# Designing a helical minibinder against the response regulator RpfG

The target is RpfG, a cyclic di-GMP phosphodiesterase response regulator from Bacillota; enzymes of this kind break down the bacterial signalling molecule cyclic di-GMP. The binder is a 91-residue minibinder.

Target sequence: MDTVQKTAAGSQQRILEFDLASELHHGMLVSNLAYAVAEEMGLPHEQCYELAIAGMLHDIGKLKLTSYINGQEQDPLVIEELKYVRMHSALGYEELKGQGYSDFVLESILYHHENYDGSGYPSNKAGDDIPIGARILRVCDVYAALISDRPYRRGFDISSVMELMIDEVKNFDMQVFLAFQRVVHNGDGQNFYKRGGQHGIKEETGNRYEGHFTKRDGNP

Starting binder sequence: MSEKEKILIYLMIATVHLIQMPYRSLASSSSSSDSKKLVKSMLKSVDDIVDMVEKGESPEKIVERIKKFVEKFGVEDPYDKMLNAFLKIVR

Structure prediction before any mutation:
């Protein structure tokens, strides 16, 4: 998950800054990947499309983070910025609630940071208590974050991403992770965006990732 | 761009992205070169719209480009319901 909290303190301003283009690229990548993984797993077609919706919208709550933090009465520096970053899933859920999206979409978004071993957020759900859509989004979101350029590091190549994700495999539903691997491995010609944008990070060819925070995505 | 404008633009572009997905699946299963050209054109248009955001184009220009996408690709109008509601909010 996530940019390491120690480096996150040094990156707080960047975590709070919303780059609309980068978030659009990330959303489109997660949307396309979640749709493909749902199809690979044999989910009903309606749910596959609902996962495309949830994937596209899963991080919309990030648009609300600056407003949310500024609305807190006490010194935000006393309250760790990473704690507020975790609110994006709930803020996204609240932004979309009542707008006609299905419960499947809304719950997938709300719980997309839950880890299969119960270590995630916002509710510490574990195992199959996590909605299947959220379990799919979790894997897709982590992949998308690792493959994409970030302001503080270049995106990793696919083989490195797979190694990093296997190191954190307890975070994932194994059935979902295996389906995800088949989707990425088969390279069926679907256009999955591999890299985000131009964030000013110097490009390199290395496989190394820096400032590992258990995946996810992390986000910034 | 304000927080409200960012949310509205995000949702408009999300709608454009989501609308093209059924056509993409259909074109993959078809041998028709016209279907593949259509999907390629739609994907390029989505990329162009996102590039405008990246370049810092004004919300008005981005909305105008999205309207052209809808005019070109949205003839059958299942898309119109969500986009029209969104465009009313932006106006």
């Amino acid at each position: 998950m996530d940019t390491v909290q120690k480096t996150a303190a040094g990156s707080q301003q960047r975590i709070l800054e919303f780059d609309l283009a980068s978030e659009l690229h990330h959303g489109m990548l997660v949307s396309n990947l979640a749709y493909a993984v749902a199809e690979e797993m044999g989910l009903p077609h309606e749910q596959c499309y609902e996962l495309a919706i949830a994937g596209m919208l899963h991080d919309i709550g990030k648009l609300k983070l600056t407003s949310y933090i500024n609305g807190q009465e006490q010194d935000p520096l006393v309250i760790e910025e990473l704690k507020y970053v975790r609110m994006h899933s709930a803020l996204g859920y609240e932004e979309l609630k009542g707008q006609g999206y299905s419960d499947f979409v809304l719950e997938s978004i709300l719980y997309h940071h839950e880890n299969y071993d119960g270590s995630g957020y916002p509710s510490n759900k574990a195992g199959d208590d996590i909605p299947i859509g959220a379990r799919i989004l979790r894997v897709c979101d982590v992949y998308a974050a690792l493959i994409s350029d970030r302001p503080y590091r270049r995106g990793f190549d696919i083989s490195s991403v797979m190694e990093l994700m296997i190191d954190e495999v307890k975070n994932f539903d194994m059935q979902v992770f295996l389906a995800f691997q088949r989707v990425v491995h088969n390279g069926d010609g679907q256009n999955f965006y591999k890299r985000g944008g131009q964030h000013g990070i110097k490009e390199e060819t290395g496989n190394r990732y820096e400032g590992h925070f258990t995946k996810r995505d992390g986000n910034p | 761009m304000s927080e409200k404008e960012k949310i509205l633009i995000y949702l408009m572009i999300a709608t454009v992205h989501l609308i093209q997905m059924p056509y993409r699946s259909l074109a993959s299963s078809s041998s028709s070169s016209d279907s593949k050209k259509l999907v390629k054109s739609m994907l390029k248009s989505v990329d162009d719209i996102v590039d405008m955001v990246e370049k810092g184009e004004s919300p008005e220009k981005i909305v105008e480009r999205i309207k052209k996408f809808v005019e070109k690709f949205g003839v059958e109008d299942p898309y119109d319901k969500m986009l029209n509601a969104f465009l009313k909010i932006v106006r």

## The site and the starting interface

The structures below are computed models, and each effect was likewise derived by comparing a prediction model's scores for the interfaces; nothing was measured.

The starting binder met the target mainly through its first helix. Near the start of that helix, binder Glu3 formed a salt bridge with target Lys64. Binder Tyr10 sat among target Leu20, Glu23, Leu24, Met56, Leu57 and Leu63, and also hydrogen-bonded to the backbone of Met56. Binder Ala14 touched Met56, and binder His17 reached Met28, Ser31 and Met56. Binder Leu18 lay against Ala52 and Ile53, while its backbone hydrogen-bonded to Tyr49. Further along, binder Met21 met Tyr35 and Ala52, and binder Arg24 hydrogen-bonded to Asn32. The second helix added binder Val50, near His25 and Met28, and binder Val53, against Leu20, Ala21 and Leu24.

The surface is therefore largely nonpolar, with polar and charged groups scattered through it. Each mutant below was compared with the parent, the best design up to that point.

## Lys6→Tyr, His17→Met and Leu18→Met

Together, Lys6→Tyr, His17→Met and Leu18→Met were predicted to be neutral. In the parent, binder Lys6 made little contact, whereas Tyr6 lay against target Leu20 and Leu63. Met17 kept His17's contacts with Met28, Ser31 and Met56 but lost the hydrogen bond to Ser31. Met18 gave up Ala52 and the backbone hydrogen bond to Tyr49. The added nonpolar contact at position 6 may have offset these losses. The parent was unchanged.

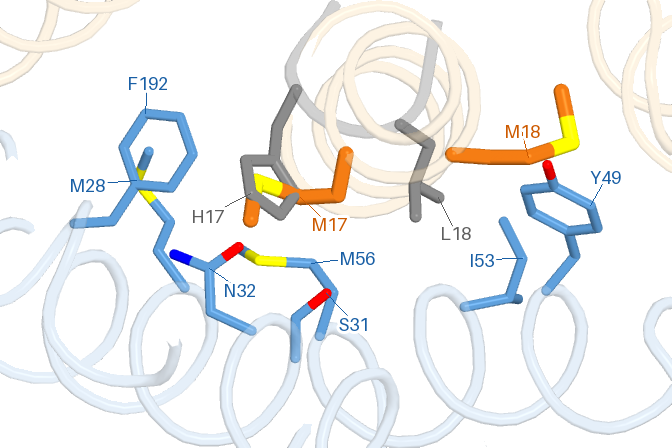
His17→Met and Leu18→Met near target Met28, Ser31, Tyr49, Ile53 and Met56, with the old side chains in gray, the new ones in orange and the target's residues in blue. Each close-up shows one of several predicted models, with close polar atoms joined by dashes; the discussion ignores those that don't recur across predictions.

## His17→Leu, Leu18→Met and Val50→Trp

The mutant carrying His17→Leu, Leu18→Met and Val50→Trp was expected to hurt binding badly. Binder Leu17 touched only target Met28, losing Ser31 and Met56, which His17 had also reached. Met18 kept Ile53 alone, and Trp50 exchanged Met28 for Leu24 while staying near His25. Leucine has neither the ring of histidine nor its polar groups, which may explain the thinner contact at position 17, but the three substitutions cannot be separated. The parent stood.

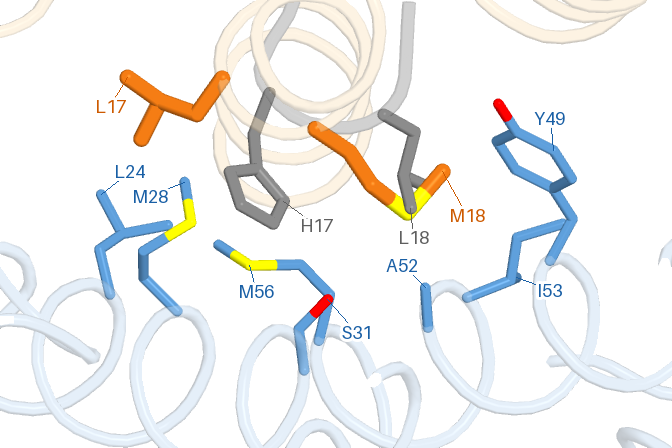
His17→Leu and Leu18→Met beside target Met28, Ser31, Ala52, Ile53 and Met56.

## Tyr10→Lys, Ala14→Leu and His17→Ser

Tyr10→Lys, Ala14→Leu and His17→Ser were predicted to be strongly deleterious in combination. The model did not settle on a reliable placement for this mutant, so its new contacts cannot be described. What was at stake is clear: binder Tyr10 filled a largely nonpolar pocket, and Ala14 and His17 both touched target Met56. A charged lysine in that pocket is a likely problem, though not a proven one. The parent was retained.

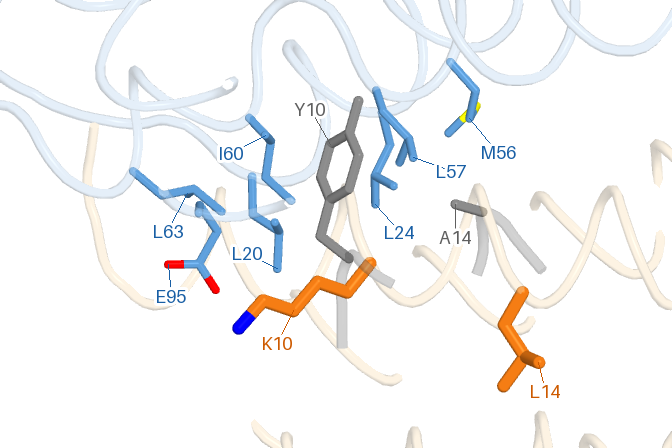
Tyr10→Lys and Ala14→Leu, laid onto the earlier design's pose, near target Leu20, Leu24, Met56, Leu57 and Leu63.

## Ile9→Val and Ala14→Leu

Pairing Ile9→Val with Ala14→Leu was again expected to be strongly harmful. In the parent, binder Ile9 lay against target Leu20 and binder Ala14 against Met56. No dependable arrangement emerged for the mutant. Since valine differs little from isoleucine, the larger side chain at position 14 is the likelier cause, but the pair was not tested apart. Neither substitution was carried forward.

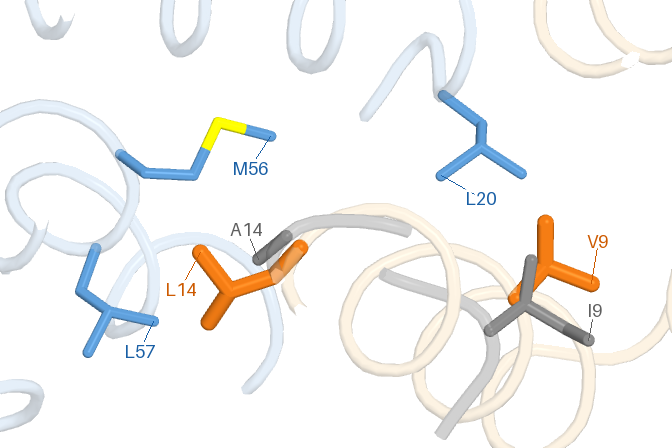
Ala14→Leu and Ile9→Val near target Leu20, Met56 and Leu57.

## Ala14→Asp, Ile19→Phe and Arg24→Glu

With Ala14→Asp, Ile19→Phe and Arg24→Glu in place, the prediction was strongly deleterious. The parent's Ala14 touched target Met56, Ile19 only grazed Tyr49, and Arg24 hydrogen-bonded to Asn32. The mutant's placement was too uncertain to show what replaced these contacts. A negative charge beside nonpolar Met56 would plausibly be unfavorable, yet any of the three substitutions could have contributed. The parent remained in place.

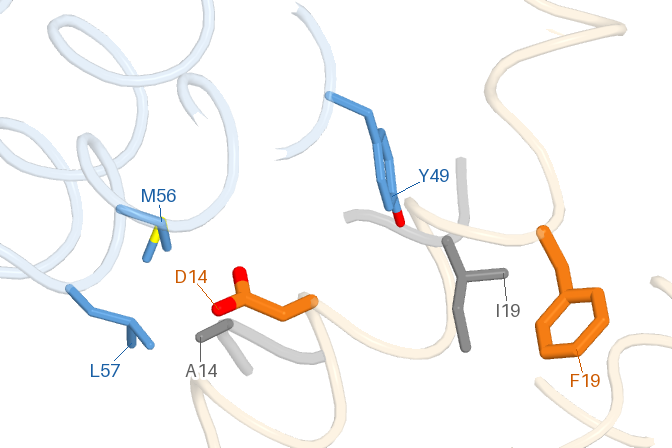
Ala14→Asp and Ile19→Phe, laid onto the earlier design's pose, near target Tyr49, Met56 and Leu57.

## His17→Phe and Ser28→Arg

The double mutant His17→Phe, Ser28→Arg was predicted to be beneficial. Binder Phe17 preserved His17's contacts with target Met28, Ser31 and Met56, though not its hydrogen bond to Ser31. Binder Ser28 had no steady partner, whereas Arg28 formed a salt bridge with target Glu39. That pairing of opposite charges may have helped, even as the backbone hydrogen bond from binder Leu18 to Tyr49 disappeared. Both substitutions were carried forward, making this mutant the new parent.

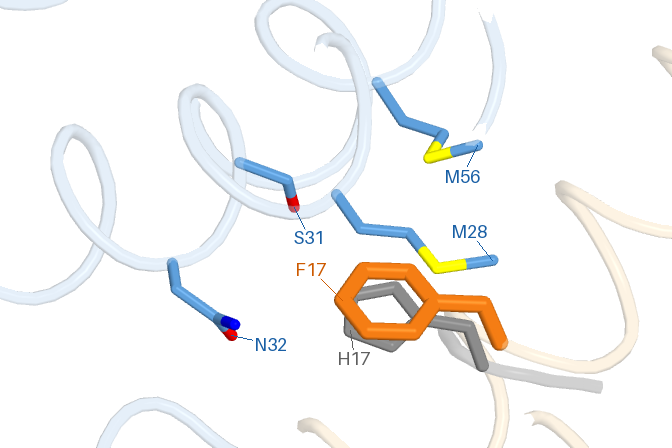
His17→Phe facing target Met28, Ser31, Asn32 and Met56.

## Ala14→Val and Arg28→Met

Ala14→Val combined with Arg28→Met was predicted to be strongly deleterious against the new parent. Binder Val14 still touched target Met56, but uncharged Met28 could not keep Arg28's salt bridge with Glu39. The binder also shifted, and Tyr10 lost its contacts with Met56 and Ile60. The missing charge pair offers a partial explanation; the contribution of Val14 remains unresolved. Phe17 and Arg28 stayed in the parent.

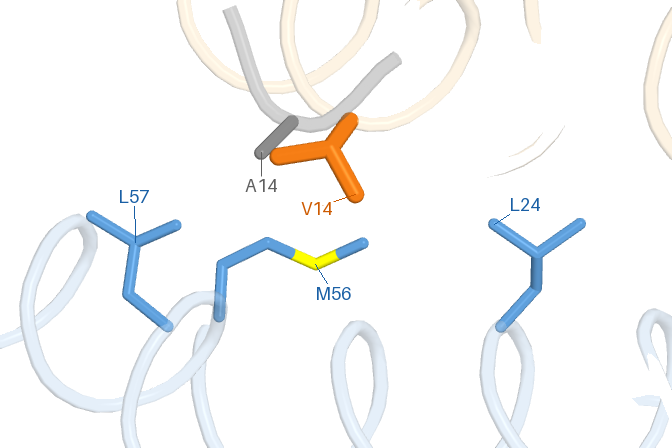
Ala14→Val near target Leu24, Met56 and Leu57.

## Phe17→His and Val46→Ile

Returning position 17 to histidine through Phe17→His, alongside Val46→Ile, was predicted to be neutral. Binder His17 regained its hydrogen bond to target Ser31, kept Met28 and Met56, and added Phe192. Ile46 touched Met28 just as Val46 had. Binder Leu18 recovered its backbone hydrogen bond to Tyr49, while Arg24 lost its bond to Asn32. Both rings appear to suit this spot, so the earlier gain cannot be credited to Phe17 with confidence. The parent did not change.

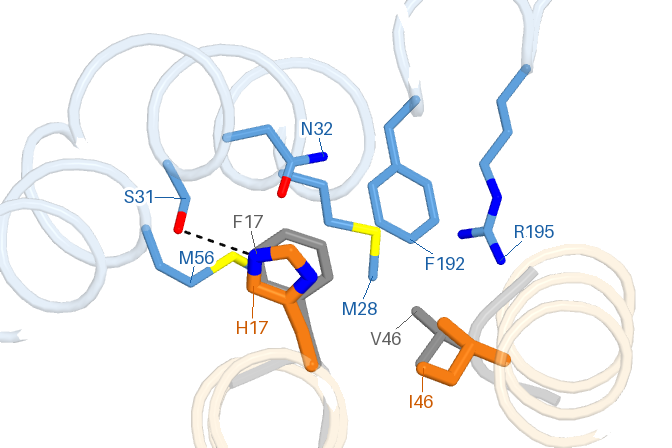
Phe17→His and Val46→Ile near target Met28, Ser31, Met56 and Phe192.

## Ile7→Thr, Ile13→Lys and Asp47→Asn

The combination of Ile7→Thr, Ile13→Lys and Asp47→Asn was expected to hurt severely. Parent residue Ile7 lay against target Leu63, Lys64 and Glu95, Ile13 against Leu24, and Asp47 only brushed Tyr193. The mutant had no trustworthy placement. Placing charged lysine where isoleucine had met a leucine is a reasonable suspect, but the set does not isolate it. All three substitutions were dropped.

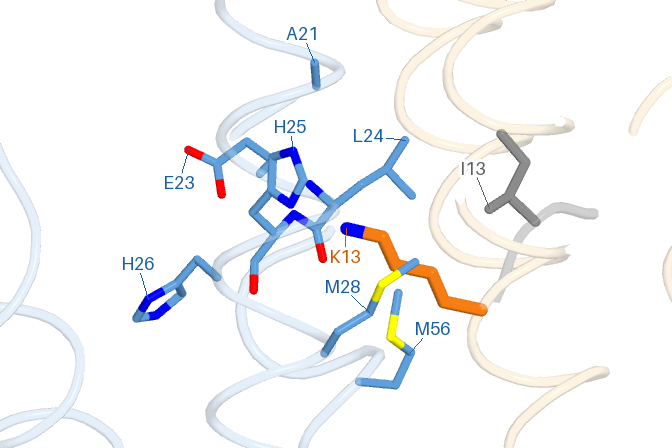
Ile13→Lys, laid onto the earlier design's pose, near target Ala21, Leu24, Met28 and Met56.

## Lys6→Arg and Tyr10→Phe

Lys6→Arg and Tyr10→Phe together were predicted to be neutral. Binder Tyr10 had hydrogen-bonded to the backbones of target Glu23 and Met56; phenylalanine, lacking the hydroxyl, lost both bonds. Its ring nevertheless kept Leu20, Glu23, Leu24, Leu57, Ile60 and Leu63. Arg6 replaced contacts with Leu16 and Leu20 by a hydrogen bond to the backbone of Leu63. The result suggests that an aromatic ring at position 10 can matter more than its hydroxyl. The parent kept Lys6 and Tyr10.

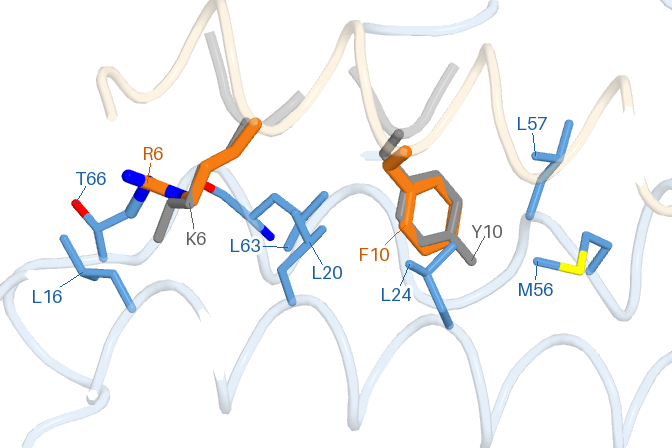
Tyr10→Phe and Lys6→Arg near target Leu16, Leu20, Leu24, Met56 and Leu63.

## Leu18→Ile and Leu43→Val

For Leu18→Ile with Leu43→Val, the prediction was plainly deleterious. Binder Ile18 retained every packing contact of Leu18, with target Ala52, Ile53 and Met56. Val43, however, lost Leu43's contact with Tyr193, and binder Val46 came away from Met28. The smaller side chain at position 43 may account for part of the loss, although the contacts do not rule out a cost at position 18. The parent was kept.

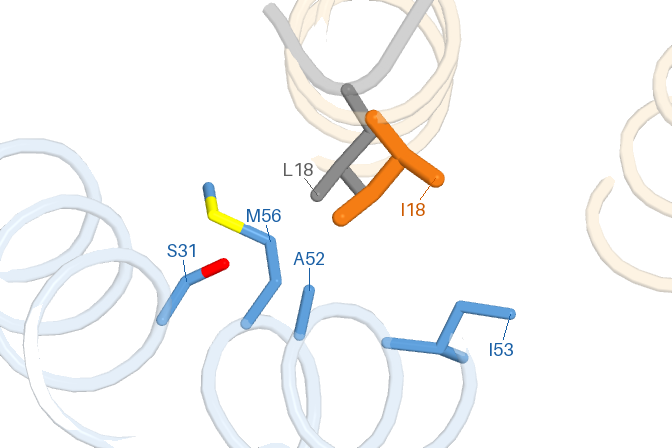
Leu18→Ile near target Ser31, Ala52, Ile53 and Met56, with the old binder laid onto the new pose.

## Lys6→Gln, Phe17→Leu and Met82→Leu

Lys6→Gln, Phe17→Leu and Met82→Leu formed a mutant predicted to be strongly deleterious. Binder Leu17 lost target Ser31 while keeping Met28 and Met56, and Leu82 no longer reached Tyr49. The pose shifted, costing Arg28 its salt bridge with Glu39 and Arg24 its hydrogen bond to Asn32. Replacing an aromatic ring with leucine may have weakened this part of the interface, but three changes were made at once. None was adopted.

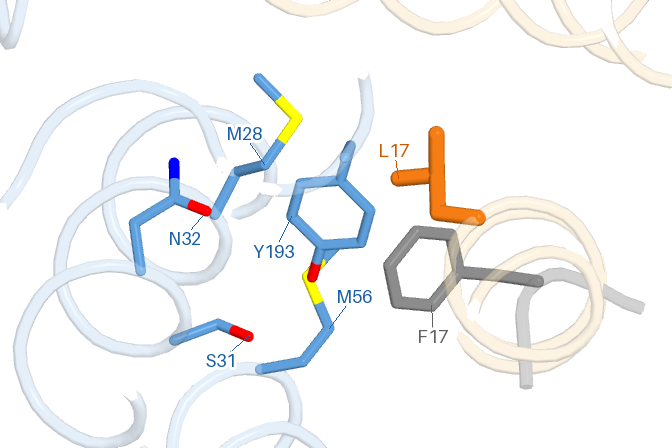
Phe17→Leu near target Met28, Ser31, Met56 and Tyr193.

## Lys6→Arg and Phe17→Leu

The smaller set Lys6→Arg, Phe17→Leu was also expected to be strongly harmful. Binder Leu17 again lost target Ser31, and the salt bridge from Arg28 to Glu39 and the hydrogen bond from Arg24 to Asn32 were again absent. Arg6 now lay against Phe18. Because Lys6→Arg had been part of a neutral mutant, suspicion falls on the loss of the ring at position 17. The parent still carried Phe17.

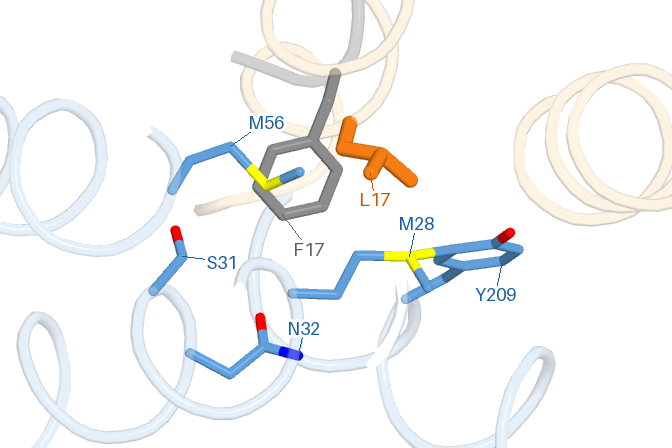
Phe17→Leu near target Met28, Ser31, Asn32 and Met56.

## Tyr10→Trp, Leu18→Phe and Val50→Ala

Tyr10→Trp, Leu18→Phe and Val50→Ala were jointly predicted to be strongly deleterious. Binder Trp10 kept the hydrogen bond to the backbone of target Met56, but lost the one to Glu23 and its packing against Met56 and Leu57. Phe18 gave up Ala52 and Met56 for Tyr49. Small Ala50 lost His25 and nearly all contact with Met28. Altered side-chain size at all three positions is a plausible common problem, with no way to rank them. The parent was unaltered.

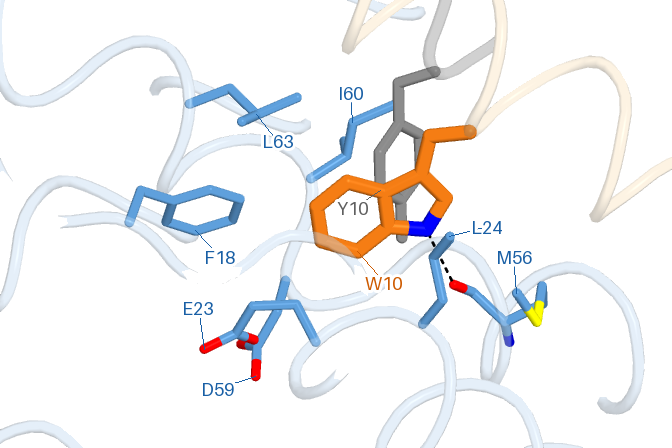
Tyr10→Trp near target Phe18, Glu23, Leu24, Met56, Asp59 and Leu63.

## Arg24→Gln and Lys55→Arg

Arg24→Gln with Lys55→Arg was predicted to be neutral. Binder Gln24 lost Arg24's hydrogen bond to target Asn32 but lay against Phe192, and neighboring Ser25 moved into contact with Tyr35. Position 55 had no steady partner before or after. Those new contacts may have compensated for the lost bond, suggesting that it is dispensable. Arg24 and Lys55 nevertheless stayed in the parent.

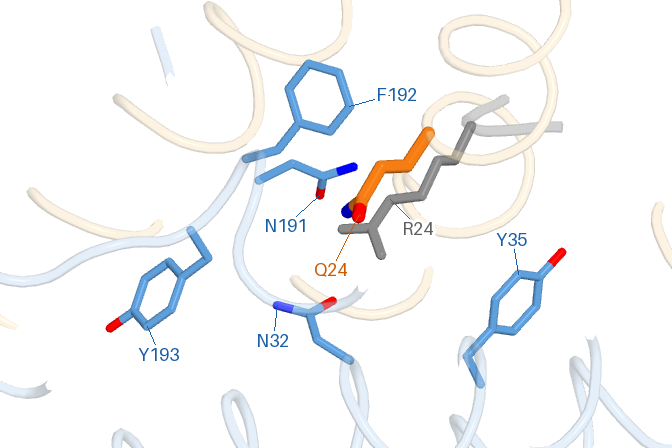
Arg24→Gln near target Asn32, Tyr35, Phe192 and Tyr193.

## Leu11→Ala, Ser25→Leu and Glu57→Ile

A plainly deleterious effect was predicted for Leu11→Ala, Ser25→Leu and Glu57→Ile. Binder Ala11 was too small to maintain Leu11's contact with target Ile60, a likely contributor. Leu25 did gain firmer contact with Tyr35, but position 57 touched nothing steadily in either design. The pose also shifted, separating binder Val46 from Met28. The parent was preserved.

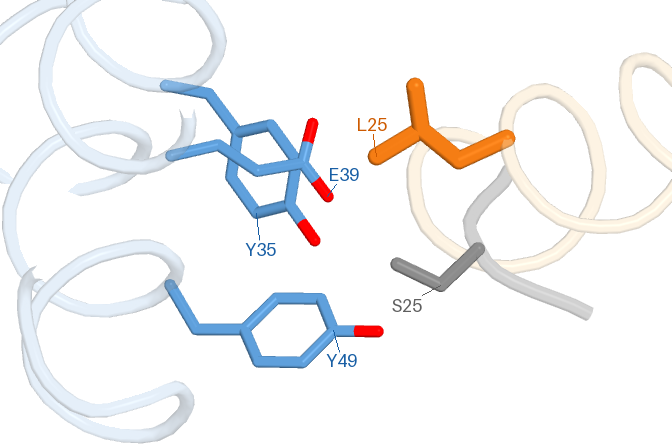
Ser25→Leu near target Tyr35, Glu39 and Tyr49.

## Lys6→Arg, Phe17→Leu and Leu18→Phe

Lys6→Arg, Phe17→Leu and Leu18→Phe were together expected to be strongly deleterious. Binder Leu17 lost target Ser31, although it added Tyr193. Phe18 kept only Ile53, losing Ala52 and Met56, and Arg28 no longer paired with Glu39. The missing ring at position 17 and the bulkier one at position 18 may both have contributed. The parent went forward unchanged.

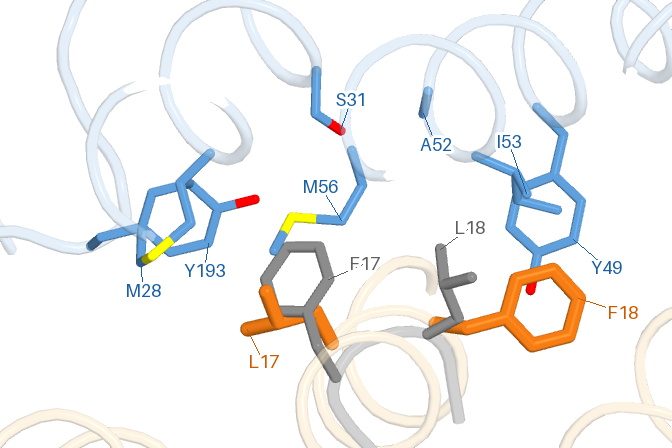
Leu18→Phe and Phe17→Leu near target Met28, Ser31, Ala52, Ile53 and Met56.

## Ile7→Leu, Pro22→Gln and Asp47→Glu

The triple mutant Ile7→Leu, Pro22→Gln, Asp47→Glu was predicted to be beneficial. Binder Leu7 kept target Lys64 and gained Phe18, but lost Leu63 and Glu95. Gln22 touched Tyr49 as Pro22 had, and Glu47 had no steady contact. In the shifted pose, binder Lys6 hydrogen-bonded to the backbone of Phe18 and Glu3 reached Asn70, while the second helix lost two contacts. These mixed changes do not identify which substitution helped. All three were adopted.

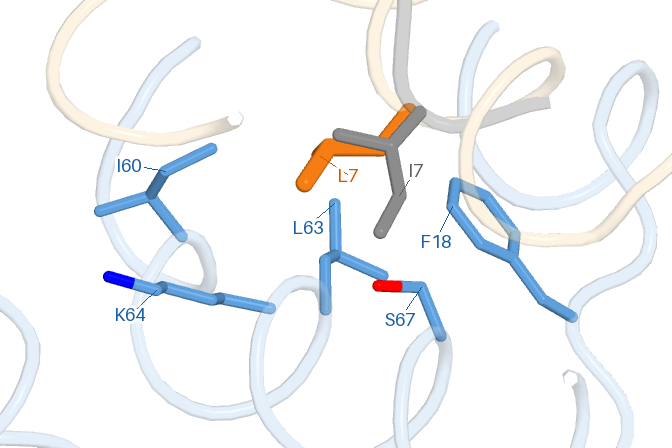
Ile7→Leu near target Phe18, Leu63, Lys64 and Ser67, with the old binder laid onto the new pose.

## The final design

This last mutant was the best design overall, and was predicted to be better than the starting binder. It combined Ile7→Leu, His17→Phe, Pro22→Gln, Ser28→Arg and Asp47→Glu.

Final binder sequence: MSEKEKLLIYLMIATVFLIQMQYRSLARSSSSSDSKKLVKSMLKSVEDIVDMVEKGESPEKIVERIKKFVEKFGVEDPYDKMLNAFLKIVR

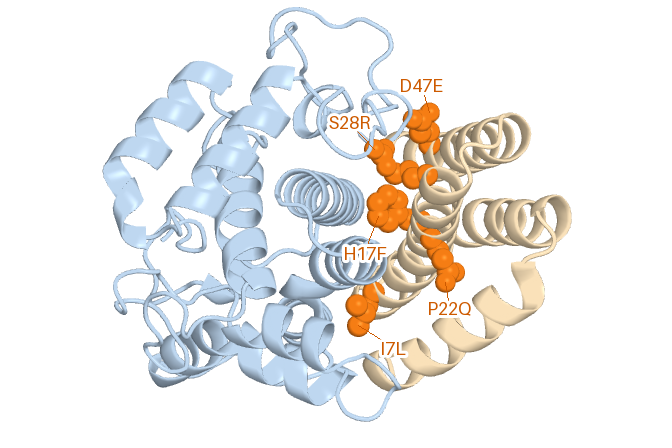
The whole final complex, with the target in pale blue, the binder in pale orange and the side chains that differ from the start as orange spheres.

## What this target wants from a binder

The predictions favor a first helix with a nonpolar face and a few well-placed polar groups. At binder position 10, facing target Leu20, Leu24 and Ile60, they favor tyrosine or phenylalanine. Lysine and tryptophan appeared only in strongly deleterious mutants, though never alone.

Position 14, beside target Met56, is best left as alanine: leucine, valine and aspartate all accompanied strong losses. At position 17, near Met28, Ser31 and Met56, phenylalanine and histidine seem interchangeable, and methionine appeared in a neutral mutant. Leucine is best avoided, since every mutant containing it fared much worse.

Leucine is the safest choice at position 18, against Ala52 and Ile53; isoleucine and phenylalanine occurred only in losing combinations, and methionine gave mixed results. Nonpolar side chains also look prudent at positions 11 and 13, facing Ile60 and Leu24, while valine at position 50 is preferable to the alanine or tryptophan tried there.

Arginine at position 28 can pair with target Glu39, and its charge is worth keeping, although its benefit was never isolated. Position 24 accepted arginine or glutamine, and position 6 tolerated several side chains. Leucine at position 7 and glutamine at position 22 belong to the best design, but their separate contributions remain unknown.